# Tuning a minibinder against a Streptomyces helix-turn-helix protein

Target, a sigma factor-like helix-turn-helix DNA-binding protein from Streptomyces lydicus: MTASLGYTAFRLLYEDVYLTYAERRLGDRQAASGAVLAAFGALSAVWGEVLSSSSPAAIAWQVLDHAVCAGRPECGTAQGVDALRDVLPAEQADAVLIHRCMGMSVREAAALMGIEESTLAALLRMAERNLPRG

Starting minibinder, 78 residues: MITFDEAFEKLDEIAAKYVEKVIEGLEQGKDKKEIKEDAFSDIFNDKELKKILREFPSLYFNFNMILRAIARRIERFR

The site comprised two largely helical stretches of the target, one from Ser4 to Tyr14 and the other including Trp47, Leu51, Ser52, Pro56 and Ala57. The binder met this mostly nonpolar surface with its helices 1 and 4.

All structures and outcomes here were computed, and none was confirmed by experiment. Each candidate was made from the best design so far, called the template, and compared with it.

## 1. F61M

Our calculations indicated that F61M strongly disfavored complex formation. Binder Phe61, in helix 4, had packed against target Phe10, Trp47, Pro56 and Ala57, whereas the methionine variant could not be placed reliably. A flexible chain probably filled this pocket less well than a flat ring.

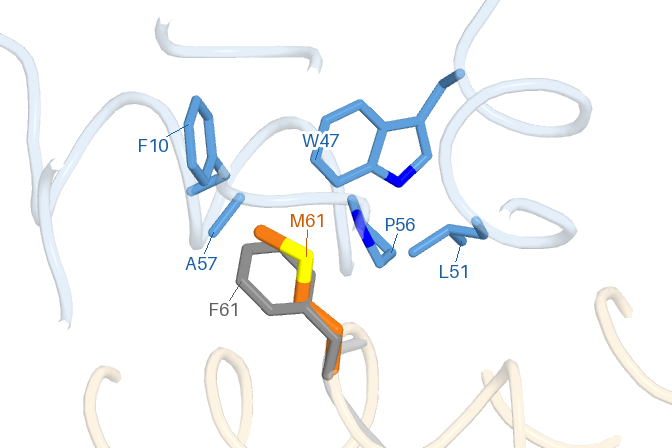
F61M, with the old side chain gray, the new one orange, and target Phe10, Trp47, Leu51, Pro56 and Ala57 blue. Only one of the repeated predictions is pictured each time, with dashes for its possible hydrogen bonds; the text goes by what most predictions agree on, which may be fewer bonds.

## 2. M65P

Per the model, M65P probably lowered affinity sharply. Binder Met65 had rested on target Phe10, Leu13 and Tyr14, and with proline no dependable complex emerged. Proline lacks a backbone amide hydrogen and may have distorted helix 4.

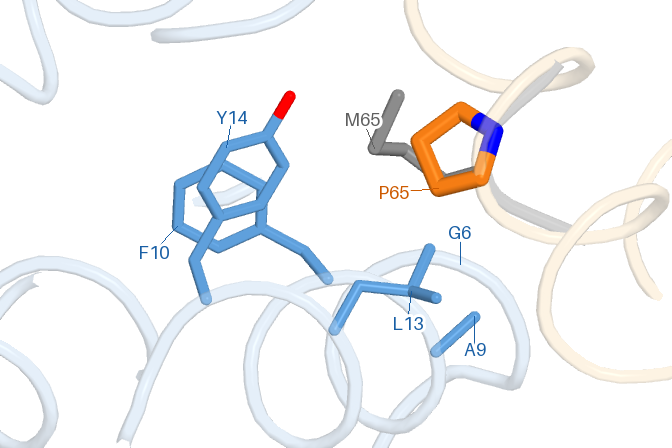
M65P, overlaid on the template's pose, near target Phe10, Leu13 and Tyr14.

## 3. R72N

For the R72N variant, predicted affinity declined. Binder Arg72, farther along helix 4, had hydrogen-bonded to the backbone of target Leu12, while asparagine only grazed target Leu13. Short and polar, it seemingly offered neither that bond nor useful packing.

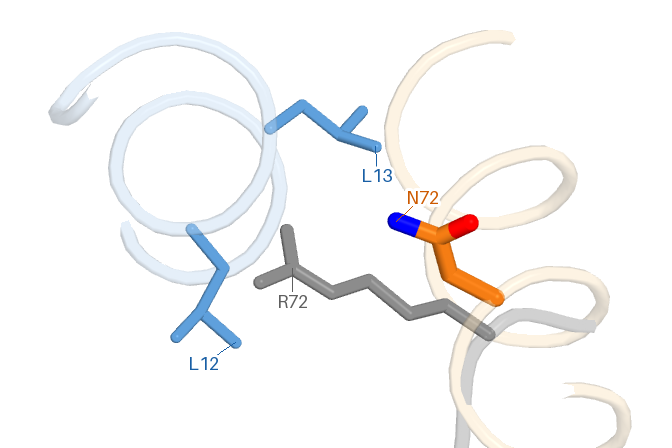
R72N beside target Leu12 and Leu13.

## 4. N62F

Consider N62F. Relative to the template, predicted affinity fell steeply. Binder Asn62, in helix 4, had hydrogen-bonded to target Trp47 and packed against Leu51. Phenylalanine cannot form that bond and may have crowded the site; the variant's placement was uncertain.

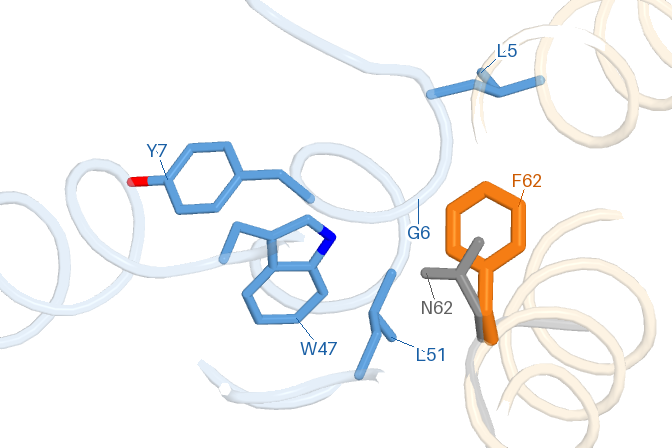
N62F near target Trp47 and Leu51.

## 5. F4I

F4I in the binder greatly weakened predicted binding. Phe4, in helix 1, had lain against target Leu51 and Ser52, but isoleucine merely brushed Ser52. Being hydrophobic was evidently not enough without the ring's reach.

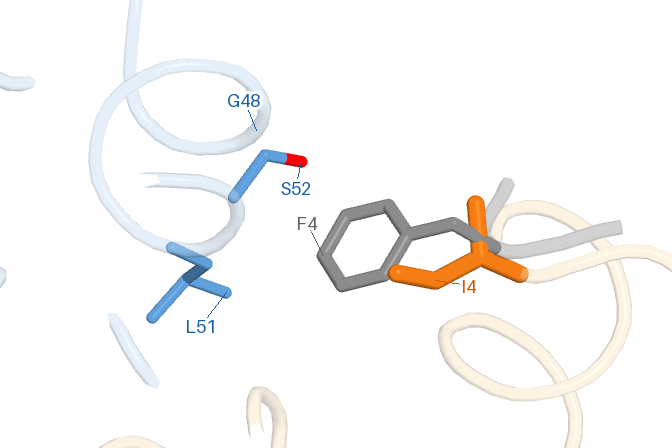
F4I beside target Gly48, Leu51 and Ser52.

## 6. F4I and I66L

Here F4I with I66L lowered predicted binding sharply. Binder Ile66, in helix 4, had packed on target Leu5 and Gly6, and the double variant gave no trustworthy arrangement. Since F4I alone was very costly, the effect of I66L remained unknown.

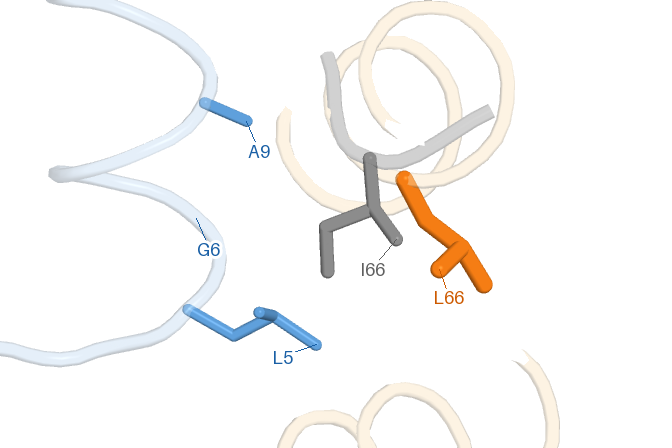
I66L, overlaid on the template's pose, near target Leu5, Gly6 and Ala9.

## 7. R73F

Our calculations indicated that R73F favored complex formation, and this candidate became the template. Neither arginine nor phenylalanine at this helix 4 position touched the target consistently, so the contacts did not explain the gain.

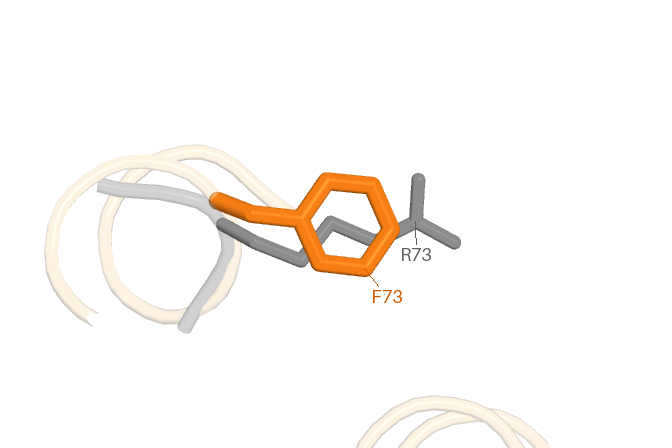
R73F, with no target residue near enough to be drawn.

## 8. M65L

Per the model, M65L probably boosted affinity, and it was carried forward. In the template, binder Met65 touched target Phe10 and Leu13; leucine touched Phe10 and Trp47 instead. Binder Arg68 also gained packing against target Tyr14. Leucine suits helices and is less flexible than methionine, so it may have settled more readily against the aromatic rings.

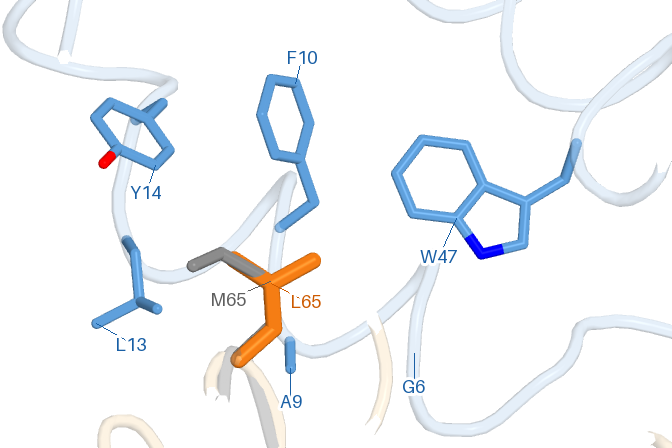
M65L among target Phe10, Leu13, Tyr14 and Trp47.

## 9. F4K

For the F4K variant, predicted affinity dropped steeply. Binder Phe4 had covered target Gly48, Leu51 and Ser52, while lysine scarcely reached Ser52. A new hydrogen bond from binder Arg72 to the target's Leu13 backbone did not compensate. As with isoleucine, losing the ring's broad face was the likely cost.

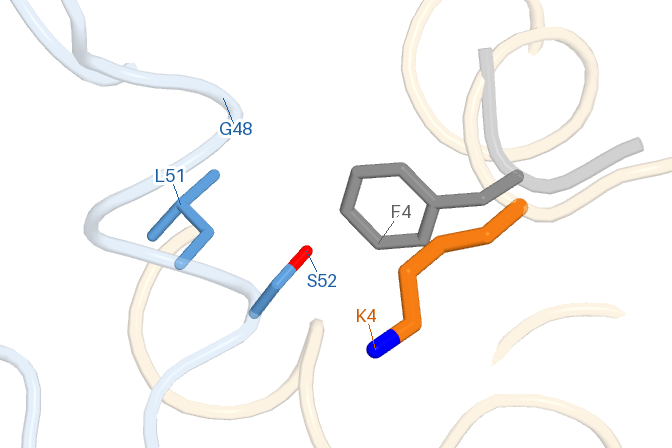
F4K beside target Gly48, Leu51 and Ser52.

## 10. D12E and F56H

Consider D12E with F56H. Predicted affinity rose, and both changes entered the template. Binder Asp12, in helix 1, had packed on target Ser4 and Leu5 and hydrogen-bonded to the Leu5 backbone. The longer glutamate kept these contacts and added hydrogen bonds to Ser4 and the Gly6 backbone, although binder Phe8 lost its packing on Ser4.

Binder position 56, in a loop, made no lasting contact before or after. Glutamate's reach was thus a plausible explanation, but neither change was tested alone.

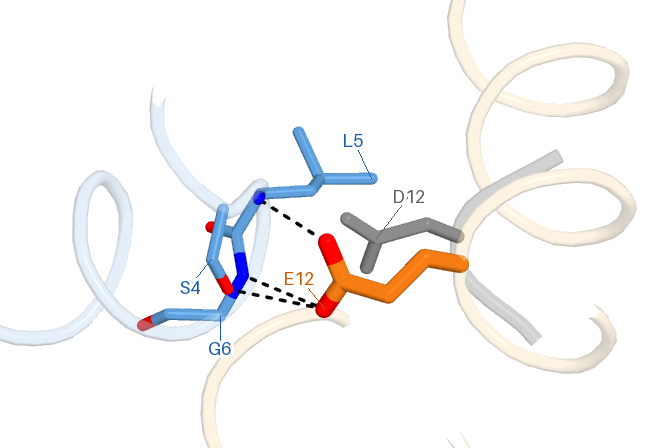
D12E beside target Ser4, Leu5 and Gly6.

## 11. A69N

A69N in the binder greatly weakened predicted binding. Ala69, in helix 4, had sat against target Ala9, and the asparagine variant found no convincing placement. Two facing alanines let helices approach closely, probably leaving little room for a larger, polar group.

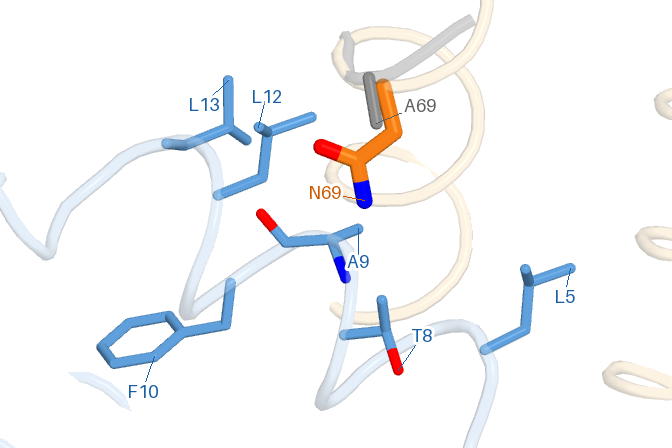
A69N, overlaid on the template's pose, near target Ala9, Leu12 and Leu13.

## 12. F4S and N62S

Here F4S with N62S lowered predicted binding sharply. Binder Ser4 lost steady contact with the target, and binder Ser62 kept the packing on target Leu51 but not the hydrogen bond to Trp47. Binder Phe8 also came away from Trp47, while binder Leu65 gained contact with target Leu13. Either change could have been responsible.

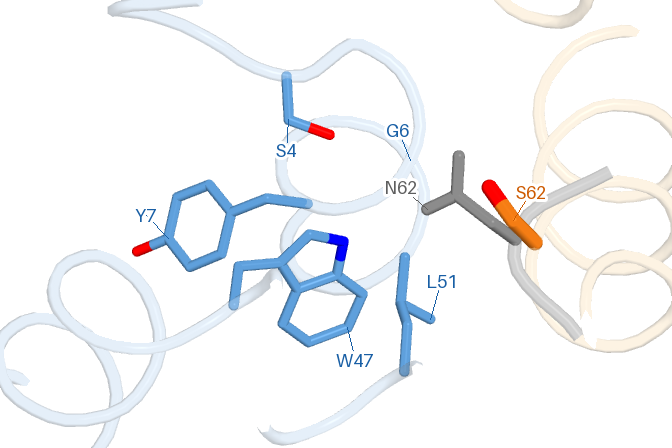
N62S near target Trp47 and Leu51.

## 13. R72L

Our calculations indicated that R72L was roughly neutral toward complex formation, so the template stayed. The binder traded its hydrogen bond to the backbone of target Leu12 for packing against that residue. Nonpolar contact apparently made up for the bond, which asparagine had not managed.

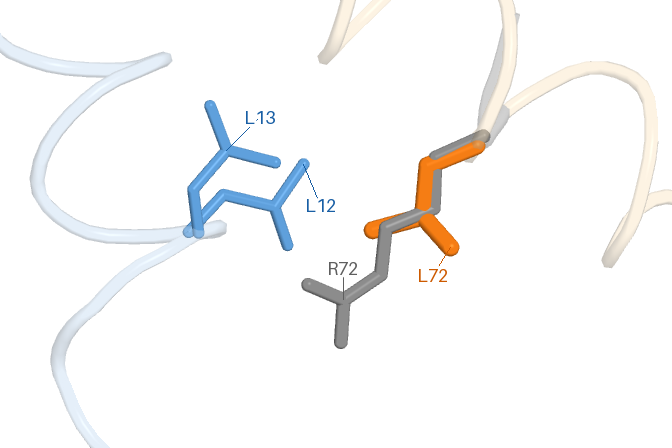
R72L beside target Leu12 and Leu13.

## 14. N62Y and L65M

Per the model, N62Y with L65M probably reduced affinity greatly. Binder Asn62 and Leu65 had both touched target Trp47, and without them the complex could not be modelled reliably. The bulky tyrosine was the likelier cause, given N62F, but the return to methionine also undid an earlier gain.

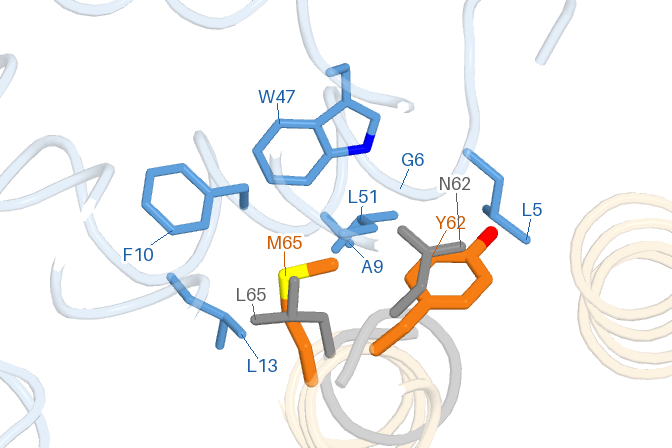
N62Y and L65M near target Phe10, Trp47 and Leu51.

## 15. L65F

For the L65F variant, predicted affinity held about steady, and the template kept leucine. Binder Phe65 retained contact with target Phe10 and gave up Trp47 for Ala9, Leu13 and Tyr14. Binder Arg72 gained packing on target Leu12, but binder Arg68 lost its hydrogen bond to Tyr14. These gains and losses may have cancelled.

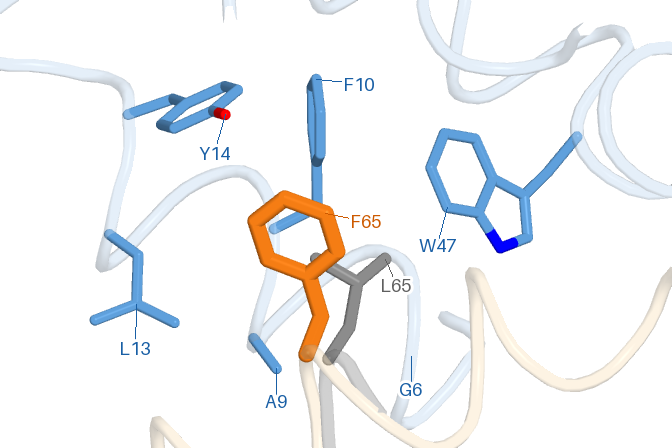
L65F among target Ala9, Phe10, Leu13, Tyr14 and Trp47.

## 16. S58L

Consider S58L. Predicted affinity was neither clearly raised nor lowered, and the change was not kept. Binder Ser58, in helix 4, had only skimmed target Leu51. Leucine packed on target Ser52, and binder Arg72 gained a hydrogen bond to the target's Leu13 backbone. Covering a small polar residue perhaps offered little reward.

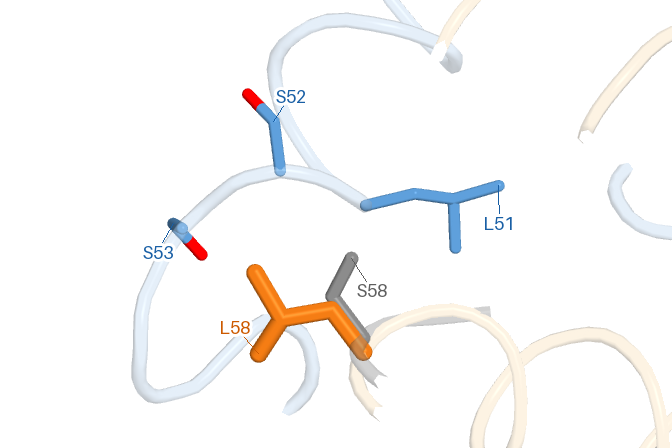
S58L beside target Leu51, Ser52 and Ser53.

## 17. A15G

A15G in the binder left predicted binding essentially as it was, and the template stood. Both alanine and glycine at this helix 1 position made only glancing contact with target Leu5, so the methyl group probably contributed little.

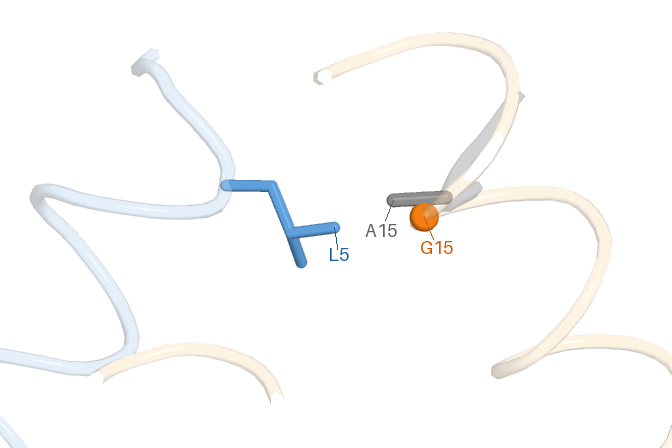
A15G beside target Leu5.

## 18. E12R

Here E12R lowered predicted binding sharply. Binder Glu12 had hydrogen-bonded to target Ser4 and the backbone of Leu5 and Gly6; with arginine, no reliable complex formed in the model. Exposed backbone amides at the start of a helix welcome a negatively charged acceptor, and arginine is a positively charged donor, a likely mismatch.

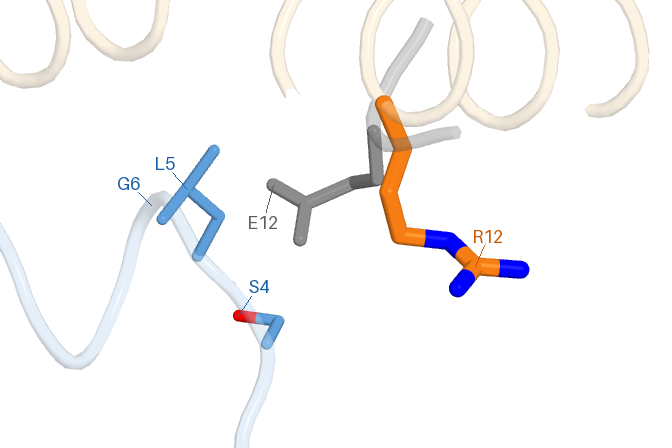
E12R near target Ser4, Leu5 and Gly6.

## 19. R72I

Our calculations indicated that R72I was about neutral toward complex formation, and it was not adopted. Isoleucine lost the hydrogen bond to the target's Leu12 backbone and only lightly touched Leu12 and Leu13. The bond therefore seemed dispensable, although the contacts did not fully explain why isoleucine was tolerated and asparagine was not.

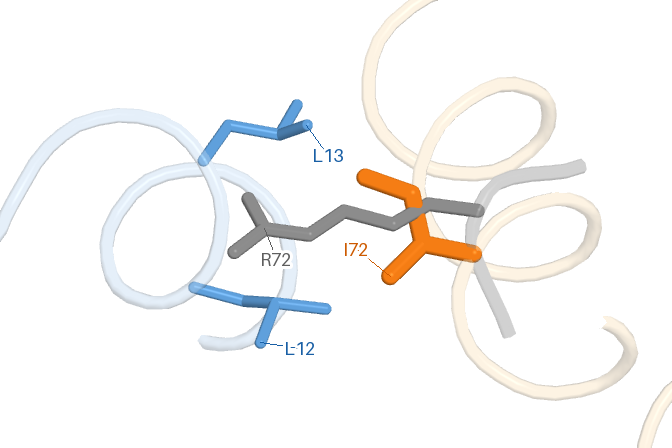
R72I beside target Leu12 and Leu13.

## What the target wants from a binder

The best design came from candidate 10 and carried D12E, F56H, M65L and R73F. Its predicted binding was far better than the starting design's, and its interface was modelled with confidence.

Final sequence: MITFDEAFEKLEEIAAKYVEKVIEGLEQGKDKKEIKEDAFSDIFNDKELKKILREHPSLYFNFNLILRAIARFIERFR

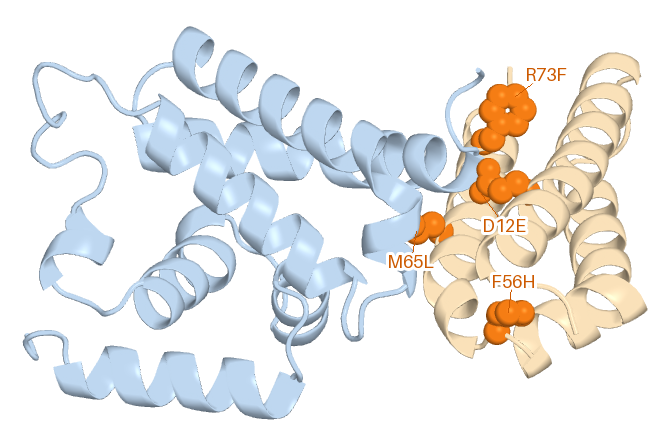
The final complex, with the target pale blue, the binder pale orange, and side chains that differ from the start as orange spheres.

The predictions favored aromatic rings at binder positions 4 and 61, one over target Leu51 and Ser52, the other in the pocket around Phe10 and Trp47. Position 65 did best with leucine or phenylalanine against target Phe10. They also favored asparagine at 62 to hydrogen-bond with target Trp47, a small alanine at 69 facing target Ala9, and an acid at 12 to meet target Ser4 to Gly6, with glutamate in the best design.

Binder Phe8, Ile66 and Arg68 completed the interface but were never changed alone. Position 72 accepted arginine, leucine or isoleucine, and positions 15 and 58 tolerated the changes tried. Phe73 helped and His56 accompanied a gain, both without steady target contact.

The predictions argued against giving up the ring at 4 or 61, and against aromatic bulk at 62, proline at 65, arginine at 12, and asparagine at 69 or 72.